# Minibinder mutations against a Knr4/Smi1-like protein

The target is a Knr4/Smi1-like domain-containing protein from *Nannocystis*.

Target sequence: MDYDLADAVAKLKDIFTRRDIPTRFGKAPPAVVDELRNTLRIPSRYRAFLQEADPVDVETVTPTERVRLIPSDRLAVEQRIGEDGWQKNWVVIARSTLRGDLYFLDISRLDAEGDCPVFSVTTGAHSYQPALHASSFEQFLRILATNMEAAA

Starting binder: SRRPALSPYEREYERLAERVLRDPALFNFIIRKLQEEYGASEPTIERYSPDDFLLRFRRGGRAIPLNNYQFMKEAQRILAELQ

Here is the predicted structure of the unmutated complex.
Amino acid sequence: MDYDLADAVAKLKDIFTRRDIPTRFGKAPPAVVDELRNTLRIPSRYRAFLQEADPVDVETVTPTERVRLIPSDRLAVEQRIGEDGWQKNWVVIARSTLRGDLYFLDISRLDAEGDCPVFSVTTGAHSYQPALHASSFEQFLRILATNMEAAA
Amino acid sequence: SRRPALSPYEREYERLAERVLRDPALFNFIIRKLQEEYGASEPTIERYSPDDFLLRFRRGGRAIPLNNYQFMKEAQRILAELQ
């Protein structure tokens, strides 16, 4: 995991600890990550995140939002590939347990760090209307931490 | 640090941001609508750059944070409701 991603993860872990919120991070087995790379084409930075900080039981909480990060062993079953209006390059990585939103990486927008922007969509609508939520997965983690900090 | 071509959804964000952030009356109108919806006082604004900021709406002892991306999503909804 590169320094900037590791720092984002550390800051997120720190806010959970300071707020005494139970969480569990694990490490996805290399074989699981290799399968996800082959089937979902998940980008290298997100693969490193799963290998070193798999969000086994991680949910952030603010007054208006609850965001659950999808662990590696649930990632495949949480995808929407094949649904009307769902594009093949959208990989779901988190969901709102309060609002019914999904958060996804657009893997067609890979940057030099091996990272991708994050978008949100609301489930249950006629068509998906993606809204830009973070410029990268690293930024998405920083936003989660910042929002929890700001809401305290 | 190559920047690939923007998706249509990233371009839509840029168009909305240009419209809203360059018009103080429109920006403040969106703020007031959110204050009403949240039942909150006037927010504080933490700016890191013209396009990178964090709003904090306060309701009692709680803060409702919205960064620029979240704010723009709400702005799009509010503006759509005016039509």

Binding was never measured, and all structures and outcomes here are computational predictions.

## 1. A63G

Compared with the starting binder, A63G is predicted to bind better. In the binder's third strand, Ala63 rests against target Ala151, whereas Gly63 hydrogen-bonds to it, backbone to backbone. Binder Arg56 also gains a hydrogen bond to the backbone of target Ala150. These bonds plausibly outweigh a new approach of binder Lys73 to the like-charged target Arg99. Gly63 is kept.

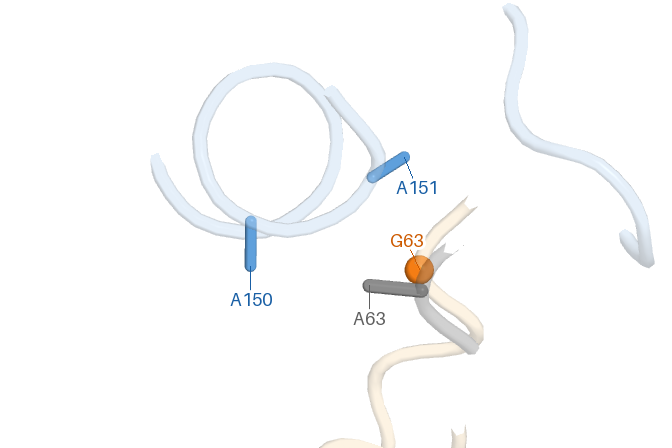
A63G beside target Ala150 and Ala151, with the old side chain gray, the new one orange and target residues blue. Each close-up shows one of several predicted models, with close polar atoms joined by dashes; only those that persist from model to model count as bonds in the text.

## 2. Y9E/E10M/E74S

Introduced into the best design so far, Y9E/E10M/E74S greatly impairs predicted binding, leaving no reliable placement. The first-helix mutations remove Tyr9's ring from target Trp90, Phe119 and Pro130, and Glu10's salt bridge with target Arg109. Either loss could matter, and neither can be separated from the change at Glu74.

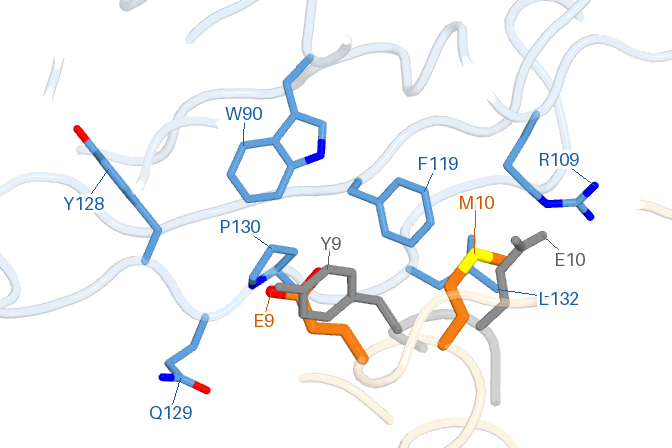
Y9E and E10M overlaid on the earlier pose, near target Trp90, Arg109, Phe119 and Pro130.

## 3. E74K

Should E74K be adopted, the target is expected to be held much more weakly. Glu74, in the binder's third helix, has no stable target contact, but Lys74 puts a positive charge near target Arg99. Repulsion is a likely cause.

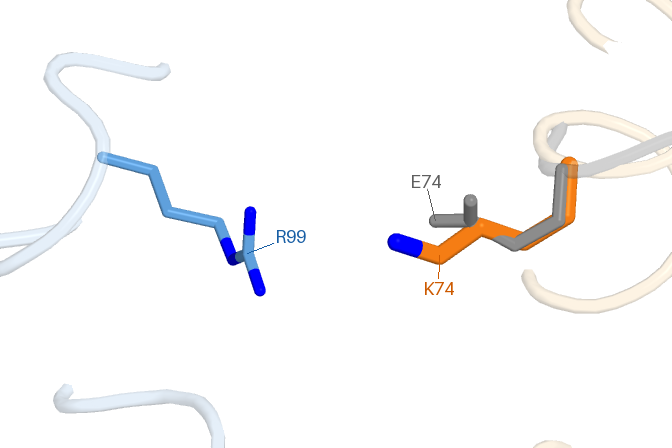
E74K and target Arg99.

## 4. Y69R

With Y69R, the binder is predicted to fall far short of the best design so far. Its third-helix Tyr69 lies against target Leu132, His133, Ala134 and Ile143. A flexible, charged arginine presumably suits this largely nonpolar patch poorly, and the variant cannot be positioned with confidence.

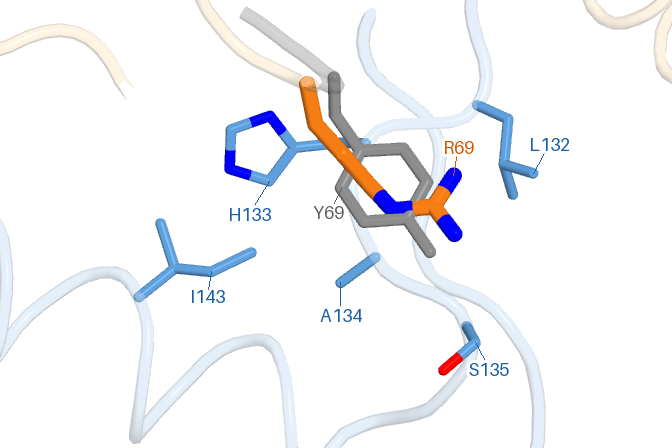
Y69R among target Leu132, His133, Ala134 and Ile143.

## 5. I64N

If the binder undergoes I64N, the complex is predicted to form far less readily. Ile64, in the third strand, contacts target Thr64; with asparagine, the binding arrangement becomes uncertain. The smaller, polar side chain may sacrifice hydrophobic packing or unsettle the strand.

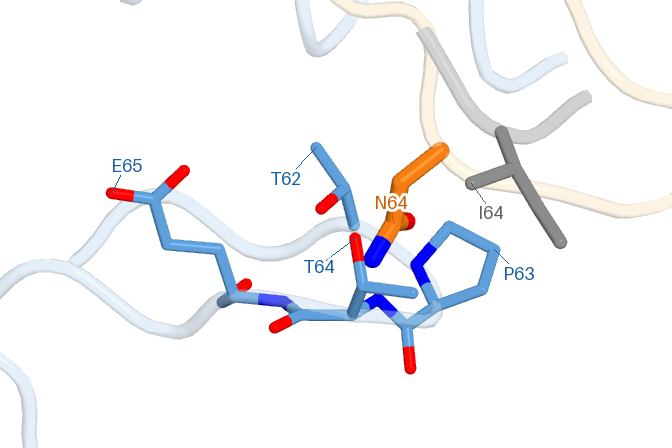
I64N overlaid on the earlier pose, beside target Pro63 and Thr64.

## 6. K73M

Relative to the best design so far, K73M probably binds much worse, and no dependable pose emerges. From the third helix, Lys73 forms a salt bridge with target Asp101, hydrogen-bonds to Ser120 and lies against Ala131. Methionine has similar reach but no charged amino group, suggesting that the polar interactions are what count.

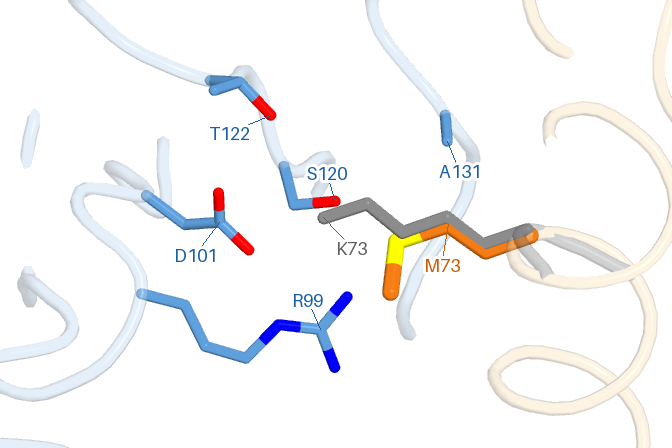
K73M overlaid on the earlier pose, near target Asp101, Ser120 and Ala131.

## 7. R56E/R58V/Q70H

For R56E/R58V/Q70H, the prediction is far worse binding, with the pose unresolved. Beforehand, the binder's second-strand Arg56 hydrogen-bonds to the backbone of target Ala150, Arg58 grazes target Ala152, and third-helix Gln70 meets target His133. Glutamate cannot donate arginine's hydrogen bond, but no single mutation can be blamed.

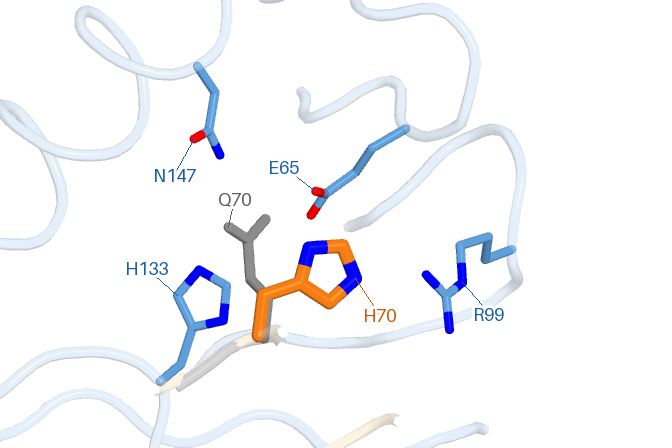
Q70H overlaid on the earlier pose, near target His133 and Asn147.

## 8. S7V/G63F/Y69F

Swapping in S7V/G63F/Y69F sharply reduces predicted binding. Yet Val7, in a binder loop, still touches target Arg109, and Phe69 keeps tyrosine's partners. Phe63 retains the backbone bond to target Ala151 and adds packing there and on Ala152. Binder Tyr9 even gains hydrogen bonds to target Trp90 and Asp106. The contacts do not explain the decline.

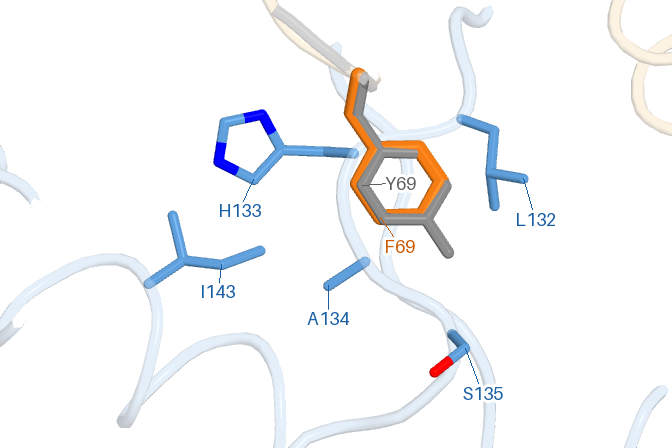
Y69F among target Leu132, His133, Ala134 and Ile143.

## 9. S49G/R56V/R62Q

Once S49G/R56V/R62Q is adopted, the target should be held more tightly, according to the prediction. Binder position 49, in the first strand, has no stable target contact before or after. Val56 only brushes target Ala150, giving up arginine's hydrogen bond, while third-strand Gln62 keeps the contact with target Pro63. Binder Pro65 loses its packing on target Ala150 and Ala151. Nothing here accounts for the gain, but all three mutations are carried forward.

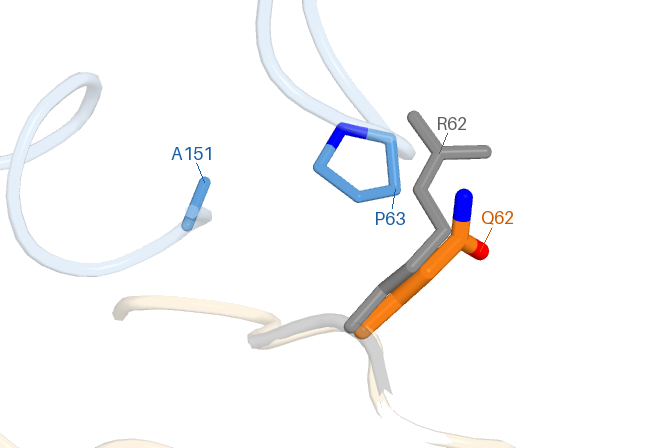
R62Q near target Pro63 and Ala151.

## 10. Q76R

With Q76R included, the binder is expected to outperform the best design so far. Gln76, in the third helix, makes no lasting target contact. The longer arginine hydrogen-bonds to the backbone of target Gln129 and Pro130 and lies against Gln129 and Ala131. Its guanidinium group suits backbone carbonyls, and this added attachment probably explains the gain. Arg76 is kept.

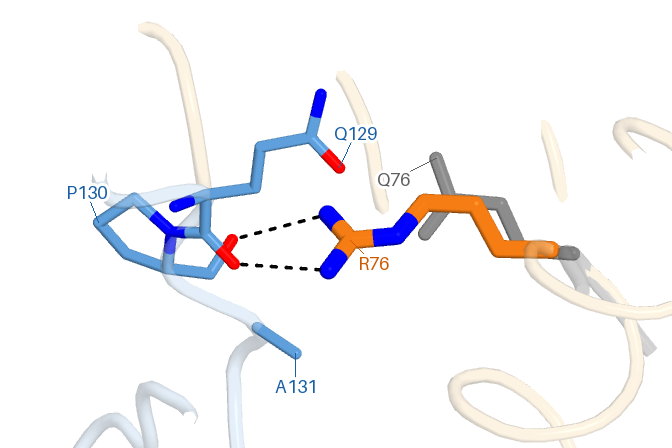
Q76R beside target Gln129, Pro130 and Ala131.

## 11. P65V

After P65V, the modelled complex forms much less readily. Third-strand Pro65 sits against target Thr62 and Asn147, whereas valine only skims Thr146, Asn147 and Ala150. Binder Gly63 switches its backbone bond from target Ala151 to Ala150, and binder Gln70 loses a hydrogen bond to target Asn147. Proline's rigid ring may keep this region aligned.

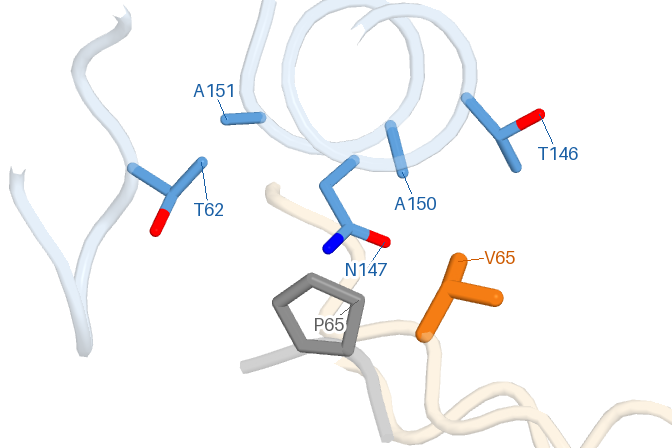
P65V near target Thr62, Thr146, Asn147 and Ala150.

## 12. P4F/Y13F/R58K

Against the best design so far, P4F/Y13F/R58K probably binds far worse. The binder's loop residue 4 loses a backbone hydrogen bond to target Arg109, and Lys58 loses arginine's bond to the backbone of target Ala152. First-helix Phe13 stays on target Leu132 and adds Ala131. The lost bonds could contribute, but the mutations' effects are not separable.

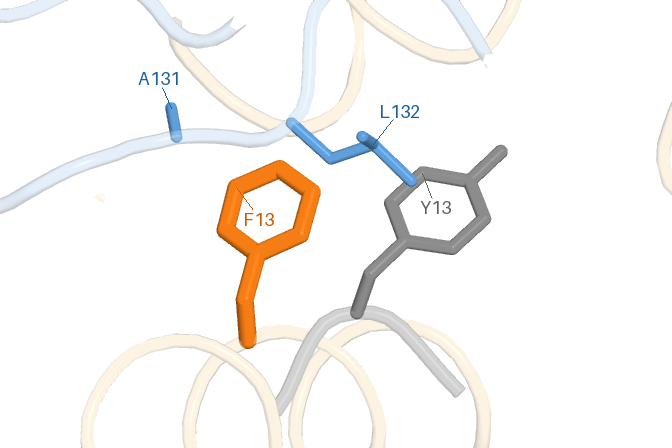
Y13F beside target Ala131 and Leu132.

## 13. Y69F

On its own, Y69F gives roughly equivalent predicted binding and is not adopted. Phenylalanine preserves the packing on target Leu132, His133, Ala134 and Ile143 and adds Gln139. The ring therefore seems to matter more than the hydroxyl. This casts suspicion on S7V or G63F in variant 8, although that variant had a different background.

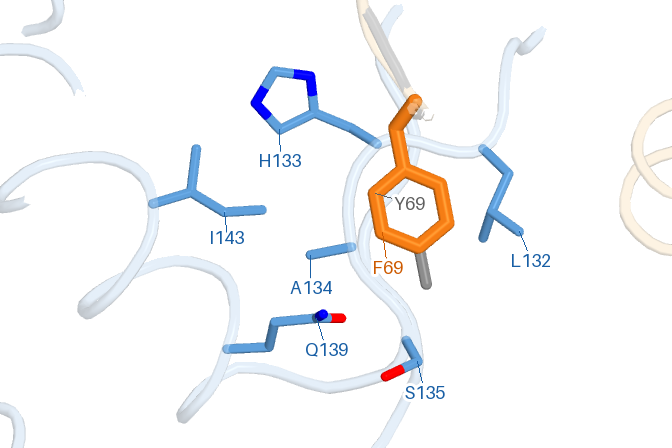
Y69F among target Leu132, His133, Ala134, Gln139 and Ile143.

## 14. L6I

Introducing L6I leaves predicted binding essentially unchanged. In the binder's N-terminal loop, isoleucine rests on target Arg109, which leucine only grazes. This exchange between similar hydrophobic residues apparently adds little, and Leu6 stays.

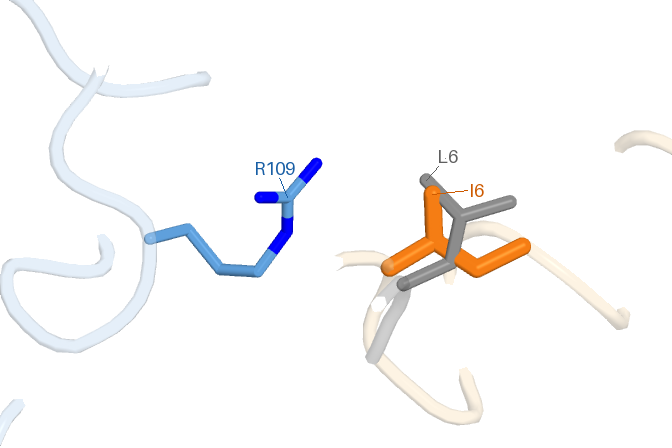
L6I beside target Arg109.

## 15. P4A

Should P4A be made, the target is expected to be held about as tightly. Ala4 lacks Pro4's backbone hydrogen bond to target Arg109, so that bond appears dispensable and is unlikely to explain variant 12 by itself. Pro4 remains.

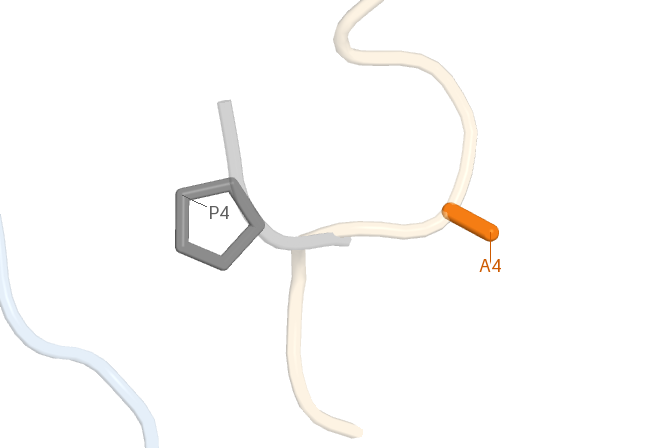
P4A, with the earlier binder overlaid on the new pose and no target residue near enough to draw.

## 16. L54K

Carrying L54K, the binder is predicted to underperform the best design so far. Second-strand Leu54 lightly touches target Thr146, Asn147 and Ala150, while lysine brushes only Ala150. As with P65V, binder Gln70 loses its hydrogen bond to target Asn147. Leucine may support the surrounding packing better than a charged side chain does, and it is retained.

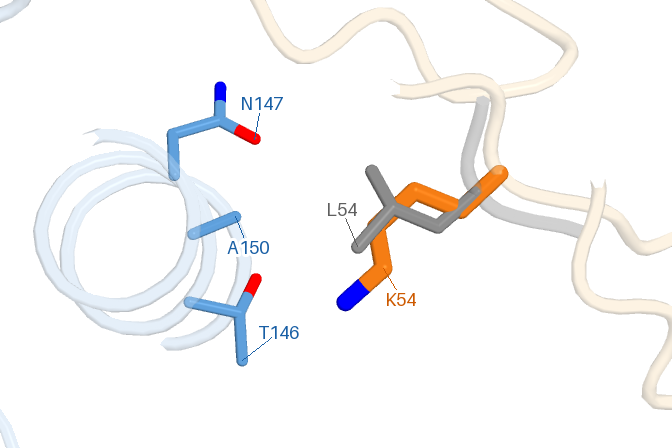
L54K near target Thr146, Asn147 and Ala150.

## The resulting design

The best design overall is variant 10, which carries S49G/R56V/R62Q/A63G/Q76R. It is predicted to bind far better than the starting binder, with a confidently modelled interface.

Final binder: SRRPALSPYEREYERLAERVLRDPALFNFIIRKLQEEYGASEPTIERYGPDDFLLVFRRGGQGIPLNNYQFMKEARRILAELQ

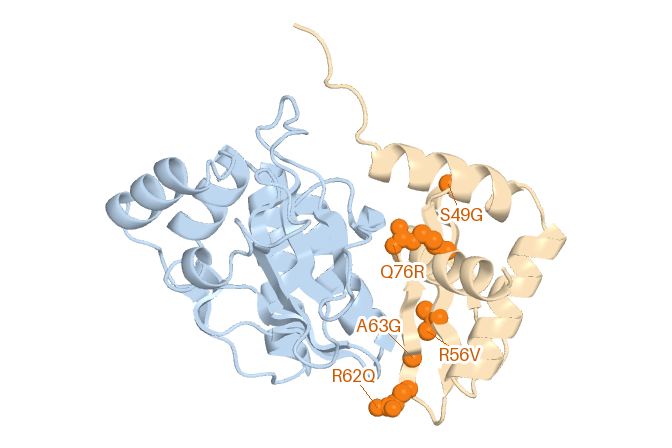
The final complex, with the target pale blue, the binder pale orange and side chains that differ from the start as orange spheres.

## What the predictions favor

On the binder's third helix, the predictions favor an aromatic ring at position 69 for the patch around target Leu132 and Ile143, lysine at 73 for target Asp101 and Ser120, and arginine at 76 for the backbone of target Gln129 and Pro130. On the third strand, they favor Gly63 pairing with target Ala151, hydrophobic Ile64 against target Thr64, and rigid Pro65 against target Thr62 and Asn147.

Binder Tyr9, Glu10, Arg58 and Gln70 also look worth keeping, although they were changed only in combinations. Binder positions 4 and 6 tolerate the single substitutions tried.

The predictions disfavor lysine at binder position 74, near target Arg99, and at 54. They also argue against replacing the ring at 69 with arginine, removing the charge at 73, making 64 polar, or exchanging Pro65 for valine.